The target is a polymerase beta nucleotidyltransferase domain-containing protein from Thermococcaceae: MKIEDAVRRILDLDKEGKVKFIILYGSHARGEARKDSDVDLCIYYDGTKREAFEFRMKILGELPDNYDVQIFNLLPIFLRRECLKGVVLFCRDWGFLYDIAYKTIEEFEDFKRYYYDYIGLEAIE

The starting binder is an antibody Fv: VH: EVQLVESGGGLVQPGGSLRLSCAASGFTFSSDYMNWVRQAPGKGLEWVGQIKVKSDKYTTHYAESVKGRFTISRDDSKNSLYLQMNSLKTEDTAVYYCARQGWILIDNRFYWGQGTTVTVSS VL: DIVMTQTPLSLSVTPGQPASISCKSSQSLLIFGGRSLLNWVLQKPGQSPQRLIYEASKRDSGVPDRFSGSGSGTDFTLKISRVEAEDVGVYYCMQTLNPLTFGQGTKLEIK

Predicted complex (target, then binder):
């Protein structure tokens, strides 16, 4: 299944428009994909955690096994930051995406500072 | 293929009302923001307003020239967009287009229909 | 709202000569991947607007290669390398970042 067709299928399942953006990340986004590499998709889903989880399960049932689909809002901060390095495949509202990106970067830098402070007593120089 | 067909235009007196319709096909209508755009005779293109999707609670935005007089609505089960025009003025005389932006990587192009003509005249 | 400013508003060109139209936006139209959400449309006399250029520089299907778009962010240019009689009409730039807004239009006429 082509990535474009996978995105169309995801959007067809989203009748209420809760998917706000879809990002391709990982090896395919870097142009480093091998023939057997998984296609990593990250979806922002504007719903409750339960609704987002259920939507993810529905998508995984519709797509081939080589597609790995994650929900942006359910990921730890380091993984959300990694998703934002990818290629945007779908975006409904660019202002929303940029707002989320700025907030994610700020949270990541705050977390990184606390983490380095925590381990900085033994940091390598 | 994306198709947008406007209808409901006609002749109406100042102060009157008119309802325009737009039939959509070839895309997932319920997940797309939809717009109305108009063009007065001999004038440029003017954005009229936008309606968002169900997850945005169908929020609407309007150009100042029509705010309070025009109402955009949609029926996702019928793939239809509507423009209710009230308190019409002669400066509302225009061809009205319903319009949709495509999505990145799937189809990042702008689409509009053939338009429907509204004439507001005594 | 993002204000789009076109110059010139009117252009009279001898057939076979080049033409150039400028469009400036009040805010950056740049999105991820170095792409700009700037479009050019042509409205020929008596017709609906038709697509020419999307993403600042990409020609729509069937558009002759004498049409070229350039620019990024806030400053954009449409060029016609050799104007033909069929190119007569009004050219609009428009942005699709949110919401839709249009330039004032540039009327192209043949001398």
């Amino acid at each position: 299944m082509k990535i474009e067709d996978a995105v169309r299928r995801i959007l067809d399942l989203d009748k209420e428009g809760k998917v706000k953006f879809i990002i391709l990340y990982g090896s395919h986004a870097r142009g480093e994909a091998r023939k057997d590499s998984d296609v990593d998709l990250c979806i922002y889903y504007d719903g409750t955690k339960r609704e987002a989880f259920e939507f993810r399960m529905k998508i995984l049932g519709e797509l081939p096994d080589n597609y790995d689909v994650q929900i942006f809002n359910l990921l730890p901060i380091f993984l959300r930051r990694e998703c934002l390095k990818g290629v945007v495949l779908f975006c409904r509202d660019w202002g929303f995406l940029y707002d989320i990106a700025y907030k994610t970067i700020e949270e990541f830098e705050d977390f990184k500072r606390y983490y380095y402070d925590y381990i900085g007593l033994e940091a390598i120089e | 293929e994306v198709q947008l067909v406007e209808s409901g235009g006609g002749l109406v007196q100042p102060g009157g009302s008119l309802r325009l319709s737009c039939a959509a096909s070839g895309f997932t209508f319920s997940s797309d923001y939809m717009n109305w755009v108009r063009q007065a005779p001999g004038k440029g293109l003017e954005w009229v307003g936008q309606i968002k999707v169900k997850s945005d609670k169908y929020t609407t935005h309007y150009a100042e020239s029509v705010k309070g007089r025009f109402t955009i609505s949609r029926d996702d089960s019928k793939n239809s967009l509507y423009l209710q025009m009230n308190s019409l003025k002669t400066e509302d005389t225009a061809v009205y287009y319903c319009a949709r932006q495509g999505w990145i990587l799937i189809d990042n192009r702008f689409y509009w229909g053939q338009g429907t003509t509204v004439t507001v005249s005594s | 709202d993002i204000v789009m400013t076109q110059t010139p508003l009117s252009l009279s060109v001898t057939p076979g000569q080049p033409a150039s139209i400028s469009c400036k936006s009040s805010q950056s139209l740049l999105i991820f991947g170095g792409r700009s959400l700037l479009n050019w449309v042509l409205q020929k006399p008596g017709q609906s607007p038709q697509r020419l250029i999307y993403e600042a520089s990409k020609r729509d299907s069937g558009v002759p290669d004498r049409f070229s778009g350039s620019g990024s962010g806030t400053d954009f240019t449409l060029k016609i390398s050799r104007v033909e009689a069929e190119d007569v009409g009004v050219y609009y730039c428009m942005q699709t970042l949110n919401p839709l807004t249009f330039g004032q239009g540039t009327k192209l006429e043949i001398k």

Binder residues are marked HC (heavy chain) or LC (light chain) and numbered sequentially along each chain. Unmarked residues belong to the target. The site includes a helix bearing Glu4, Val7 and Arg8, a polar loop around Glu16, and a hydrophobic strand from Val88 to Phe90, followed by Arg92 and a helix bearing Trp94 and Leu97. All structures and outcomes here are computed, with nothing measured at the bench.

What does HC Y33P + HC S55T + LC L37R do to the starting design?

Prediction: The modelled interface deteriorates sharply, and the mutations are dropped. Originally, HC Tyr33 rests against Arg92 and Asp93, HC Ser55 hydrogen-bonds with Glu16, Gly17 and Lys20, and LC Leu37 lies against Trp94. The variant cannot be placed reliably on the target. Losing an aromatic ring, adding a branch beside the polar loop or bringing charge to a hydrophobic contact could each be responsible.

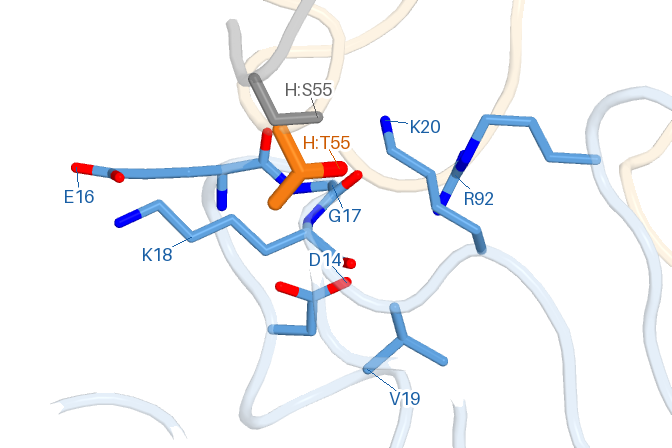
HC S55T is overlaid on the earlier pose near Glu16, Gly17 and Lys20, with the old side chain gray, the new one orange and target residues blue. Dashes in these pictures mark polar contacts in a single prediction; the description keeps to bonds found in a majority of the models.

How does LC L37Y fare?

Prediction: Predicted binding is weaker, so the starting design stays. LC Leu37 contacts Trp94, whereas the tyrosine variant has no dependable pose. Aromatic rings often pair well, but this space may suit only something more compact.

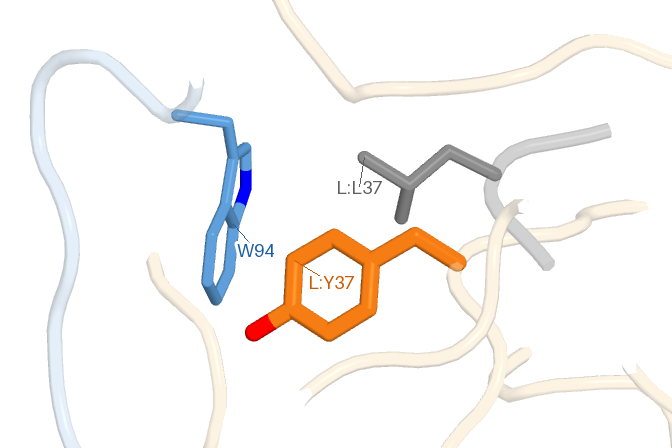
LC L37Y is shown beside Trp94.

What follows from HC D107K?

Prediction: Predicted binding is improved, making this the best design so far. HC Asp107 has no lasting target contact, while the lysine reaches Glu4. Replacing a negative charge with a positive one near a glutamate plausibly helps, although no salt bridge appears. Elsewhere, HC Thr28 meets Lys15, and HC Ile104 leaves Trp94 and takes over the Val7 contact from HC Ile106.

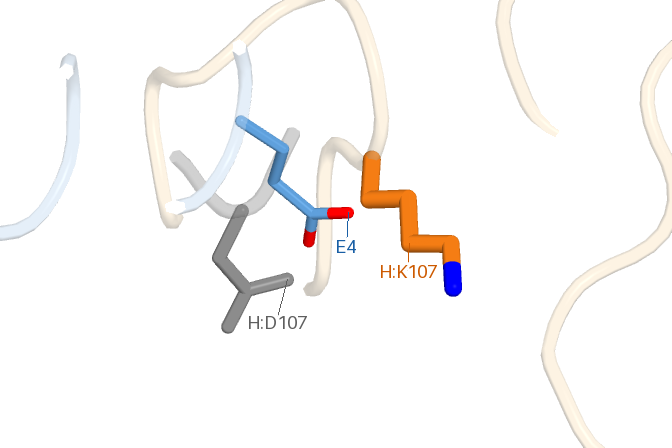
HC D107K is shown near Glu4, with the old binder overlaid on the new pose.

What is the effect of LC F32Y?

Prediction: Predicted binding is essentially unchanged, and the mutation is not kept. LC Phe32 touches Leu97, Tyr98 and Ala101. The tyrosine touches Val88 and Leu97, and its backbone hydrogen-bonds to Tyr98. Both rings cover largely hydrophobic surface, so the trade seems even.

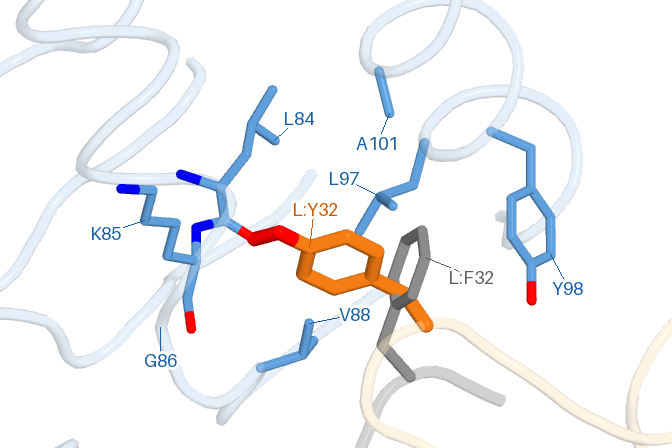
LC F32Y is shown among Val88, Leu97, Tyr98 and Ala101.

What happens with HC W103R + LC I31T + LC F32Y?

Prediction: The modelled interface improves greatly, and all three mutations are carried forward. The pose shifts. LC Tyr32 now nestles among Leu84, Val88, Trp94, Leu97 and Ala101 and hydrogen-bonds to the Leu84 backbone. LC Thr31 keeps the isoleucine's contact with Trp94. HC Arg103 lies against Phe90 as the tryptophan did, though it brings a like charge close to Arg92.

Elsewhere, HC Asp56 gains a salt bridge with Arg92, HC Ile104 reaches Glu4 and HC Leu105 reaches Phe90. HC Thr28 and HC Ser30 lose their contacts with Lys15, and HC Ser31 loses its bond to Arg92. The benefit may come from this overall reseating. No single mutation can take the credit, and LC F32Y alone is neutral.

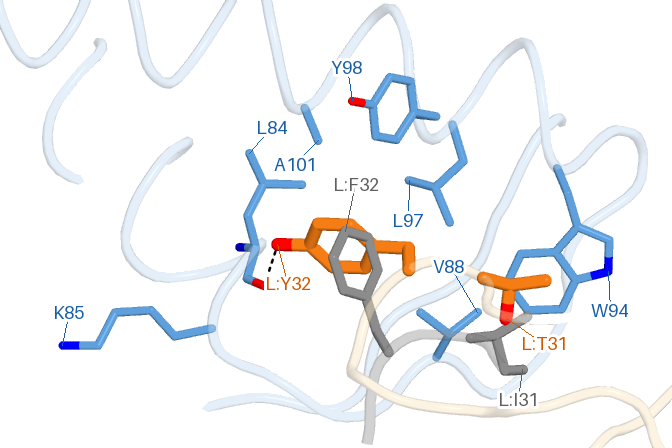
LC F32Y and LC I31T are shown with Leu84, Val88, Trp94, Leu97 and Ala101.

How does the design respond to HC S55H?

Prediction: The variant is far inferior by the score and is set aside. HC Ser55 only grazes Arg92 and the loop from Asp14 to Gly17. Histidine presses against Gly17 and hydrogen-bonds to Arg92. These added contacts do not explain the loss, though the ring may be too bulky here.

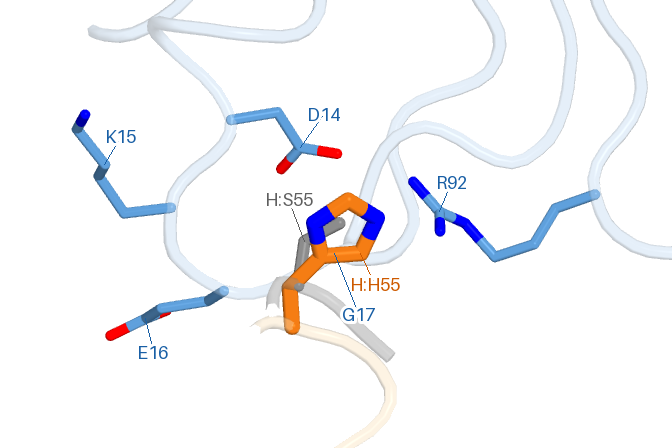
HC S55H is shown beside Arg92 and the loop from Asp14 to Gly17.

What comes of LC R35Q?

Prediction: The modelled interface holds about level, so arginine stays. Both residues hydrogen-bond to the Val88 backbone, which suggests that a polar group suffices and the positive charge is dispensable. Contacts shuffle elsewhere with little net effect.

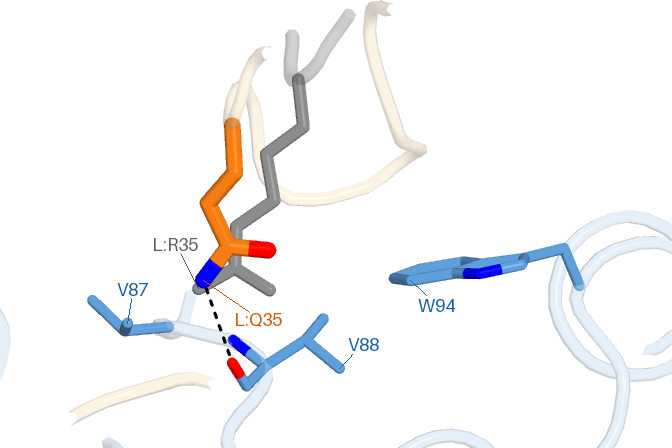
LC R35Q is shown with Val87, Val88 and Trp94.

Where does HC K57E + HC I104D + HC K107M lead?

Prediction: Predicted binding is much weaker, and the variant is discarded. It has no trustworthy pose. Beforehand, HC Ile104 sits against Glu4, Val7, Arg8 and Leu11, HC Lys107 merely brushes Glu4, and HC Lys57 makes no steady contact. Putting aspartate on a partly hydrophobic helix face beside a glutamate is the likeliest problem, but the other mutations also remove positive charge and may contribute.

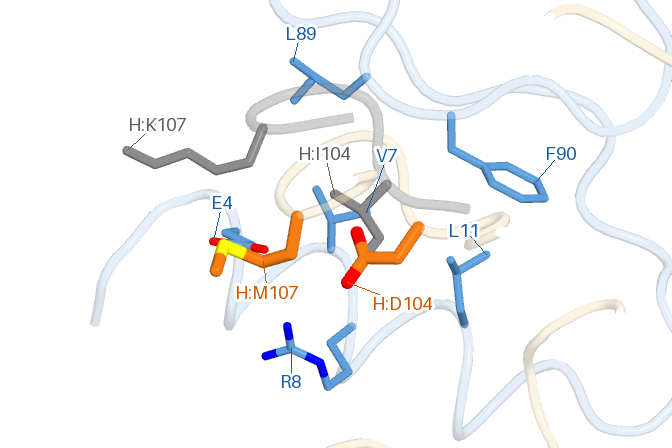
HC I104D and HC K107M are overlaid on the earlier pose near Glu4, Val7, Arg8 and Leu11.

What about LC Y32R + LC L37V + LC L97D?

Prediction: Predicted binding is reduced, leaving the best design so far in place. LC Arg32 gives up the tyrosine's hydrophobic seat and its bond to Leu84, and only skims Trp94 and Tyr98. The shorter LC Val37 loses Trp94, while LC Asp97 stays as marginal a contact as the leucine was. The salt bridge from HC Arg109 to Glu4 and the bond from LC Arg35 to Val88 also disappear. Poorer coverage around Trp94 is a reasonable explanation.

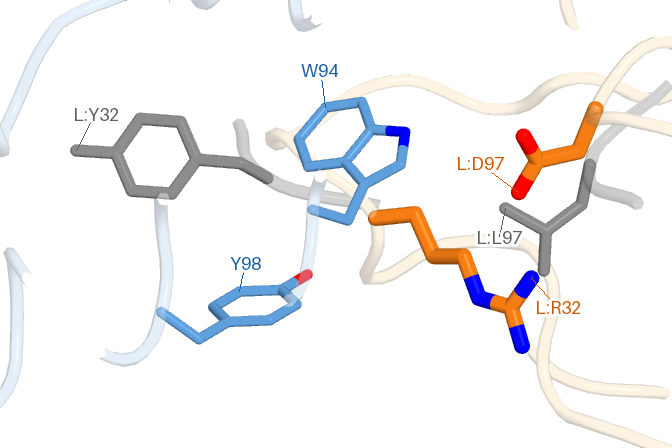
LC Y32R and LC L97D are shown near Trp94 and Tyr98, with the old binder overlaid on the new pose.

How does HC S31G + HC I106H + LC R35M compare?

Prediction: The modelled interface deteriorates markedly, and none of the mutations is retained. HC Gly31 loses the serine's faint contact with Arg8 and Asp12. HC His106 keeps Glu4 and Leu89 but loses Ile3. LC Met35, whose side chain cannot donate a hydrogen bond, loses the link to the Val88 backbone, and the HC Arg109 salt bridge goes too. Any of these losses might matter.

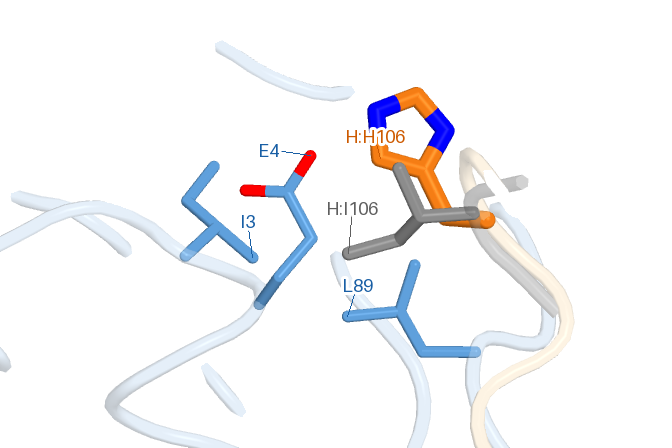
HC I106H is shown with Ile3, Glu4 and Leu89.

What does HC S31Y do?

Prediction: Predicted binding is greatly reduced, so serine remains. Where HC Ser31 scarcely reaches Arg8 and Asp12, tyrosine lies against both and hydrogen-bonds to Asp12. That looks favorable and does not account for the result. One possible cost is that HC Arg100 comes close to Arg8, but this like-charge pairing also appears with the neutral LC R35Q.

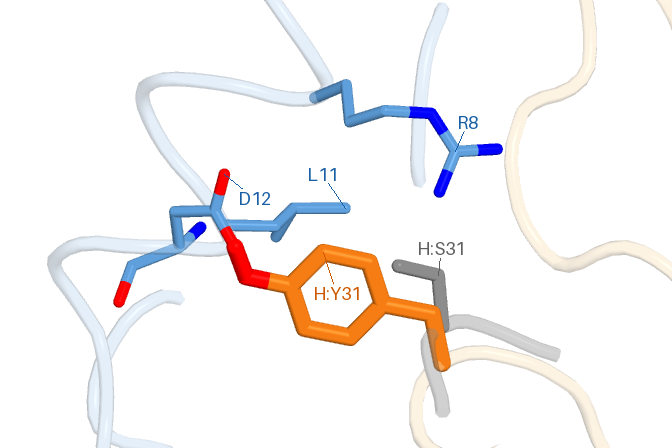
HC S31Y is shown with Arg8, Leu11 and Asp12.

What is the result of HC I104P?

Prediction: By the score this variant is far inferior, and isoleucine is kept. HC Ile104 covers Glu4, Val7, Arg8 and Leu11, while the proline variant finds no reliable placement. Proline reaches less far and restricts the backbone, so it may spoil both the packing and the loop's shape. Aspartate at this position likewise lacks isoleucine's hydrophobic reach.

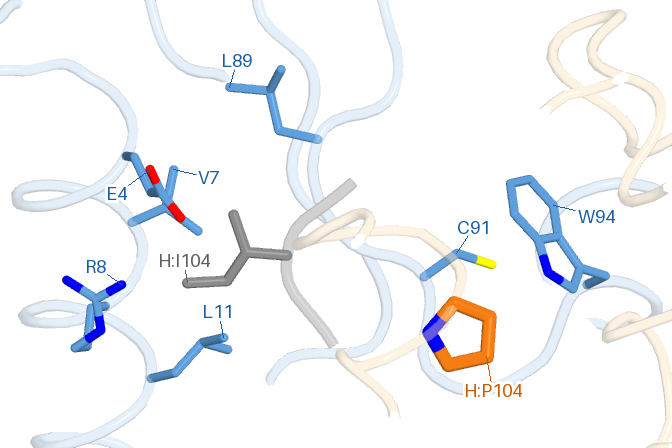
HC I104P is overlaid on the earlier pose near Glu4, Val7, Arg8 and Leu11.

How does HC S55L + HC R103Y + LC T31W turn out?

Prediction: Predicted binding is far weaker, and the design stays as it is. Before the change, HC Ser55 skirts the polar loop, HC Arg103 contacts Phe90 and LC Thr31 contacts Trp94. The variant's pose is too uncertain to give new contacts. Added bulk could disturb the fit, but the mutations cannot be judged separately.

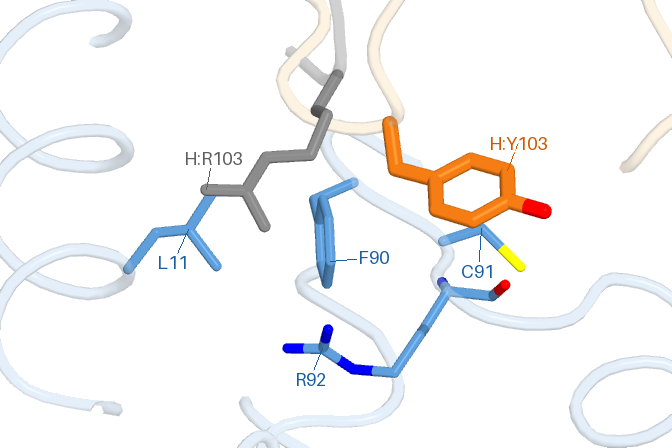
HC R103Y is overlaid on the earlier pose near Leu11, Phe90, Cys91 and Arg92.

What happens with LC Y32I?

Prediction: Predicted binding is about the same, and tyrosine stays. Isoleucine touches Leu97 and Tyr98, giving up the bond to Leu84 and most of the ring's contacts. Those interactions therefore seem less essential than they look, and a hydrophobic side chain near Leu97 may be enough.

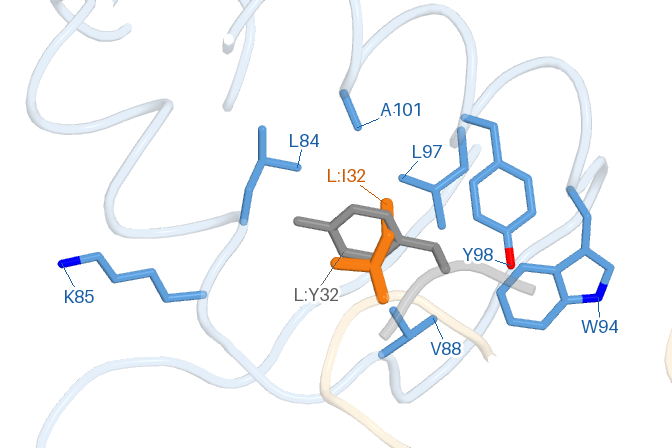
LC Y32I is shown among Leu84, Val88, Trp94, Leu97 and Tyr98.

The best design overall carries HC W103R + HC D107K + LC I31T + LC F32Y, with a confidently modelled interface and much stronger predicted binding than the start: VH: EVQLVESGGGLVQPGGSLRLSCAASGFTFSSDYMNWVRQAPGKGLEWVGQIKVKSDKYTTHYAESVKGRFTISRDDSKNSLYLQMNSLKTEDTAVYYCARQGRILIKNRFYWGQGTTVTVSS VL: DIVMTQTPLSLSVTPGQPASISCKSSQSLLTYGGRSLLNWVLQKPGQSPQRLIYEASKRDSGVPDRFSGSGSGTDFTLKISRVEAEDVGVYYCMQTLNPLTFGQGTKLEIK

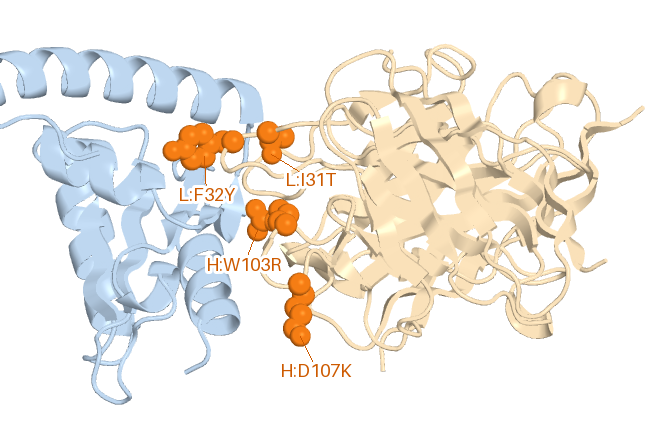
The final complex is shown with the target pale blue, the binder pale orange and the mutated side chains as orange spheres.

Against this target, the predictions favor a hydrophobic tip on the third HC binding loop. HC Ile104 covers Val7 and Leu11, HC Leu105 lies along Val88 to Phe90 with a backbone hydrogen bond to Leu89, and HC Ile106 spans Ile3 and Leu89. They also favor leucine at LC 37 against Trp94, an aromatic or aliphatic residue at LC 32, and HC Arg103 and LC Thr31 as introduced together with LC Tyr32. Around this core, the preferred model has salt bridges from HC Asp56 to Arg92 and from HC Arg109 to Glu4, lysine rather than aspartate at HC 107, and a hydrogen-bond donor at LC 35 for the Val88 backbone.

The predictions disfavor proline at HC 104 and bulky rings at HC 31, HC 55 and LC 37. Combined mutations suggest, less firmly, avoiding charge at HC 104, LC 32 and LC 37. Extra contacts at the rim do not by themselves mean stronger predicted binding.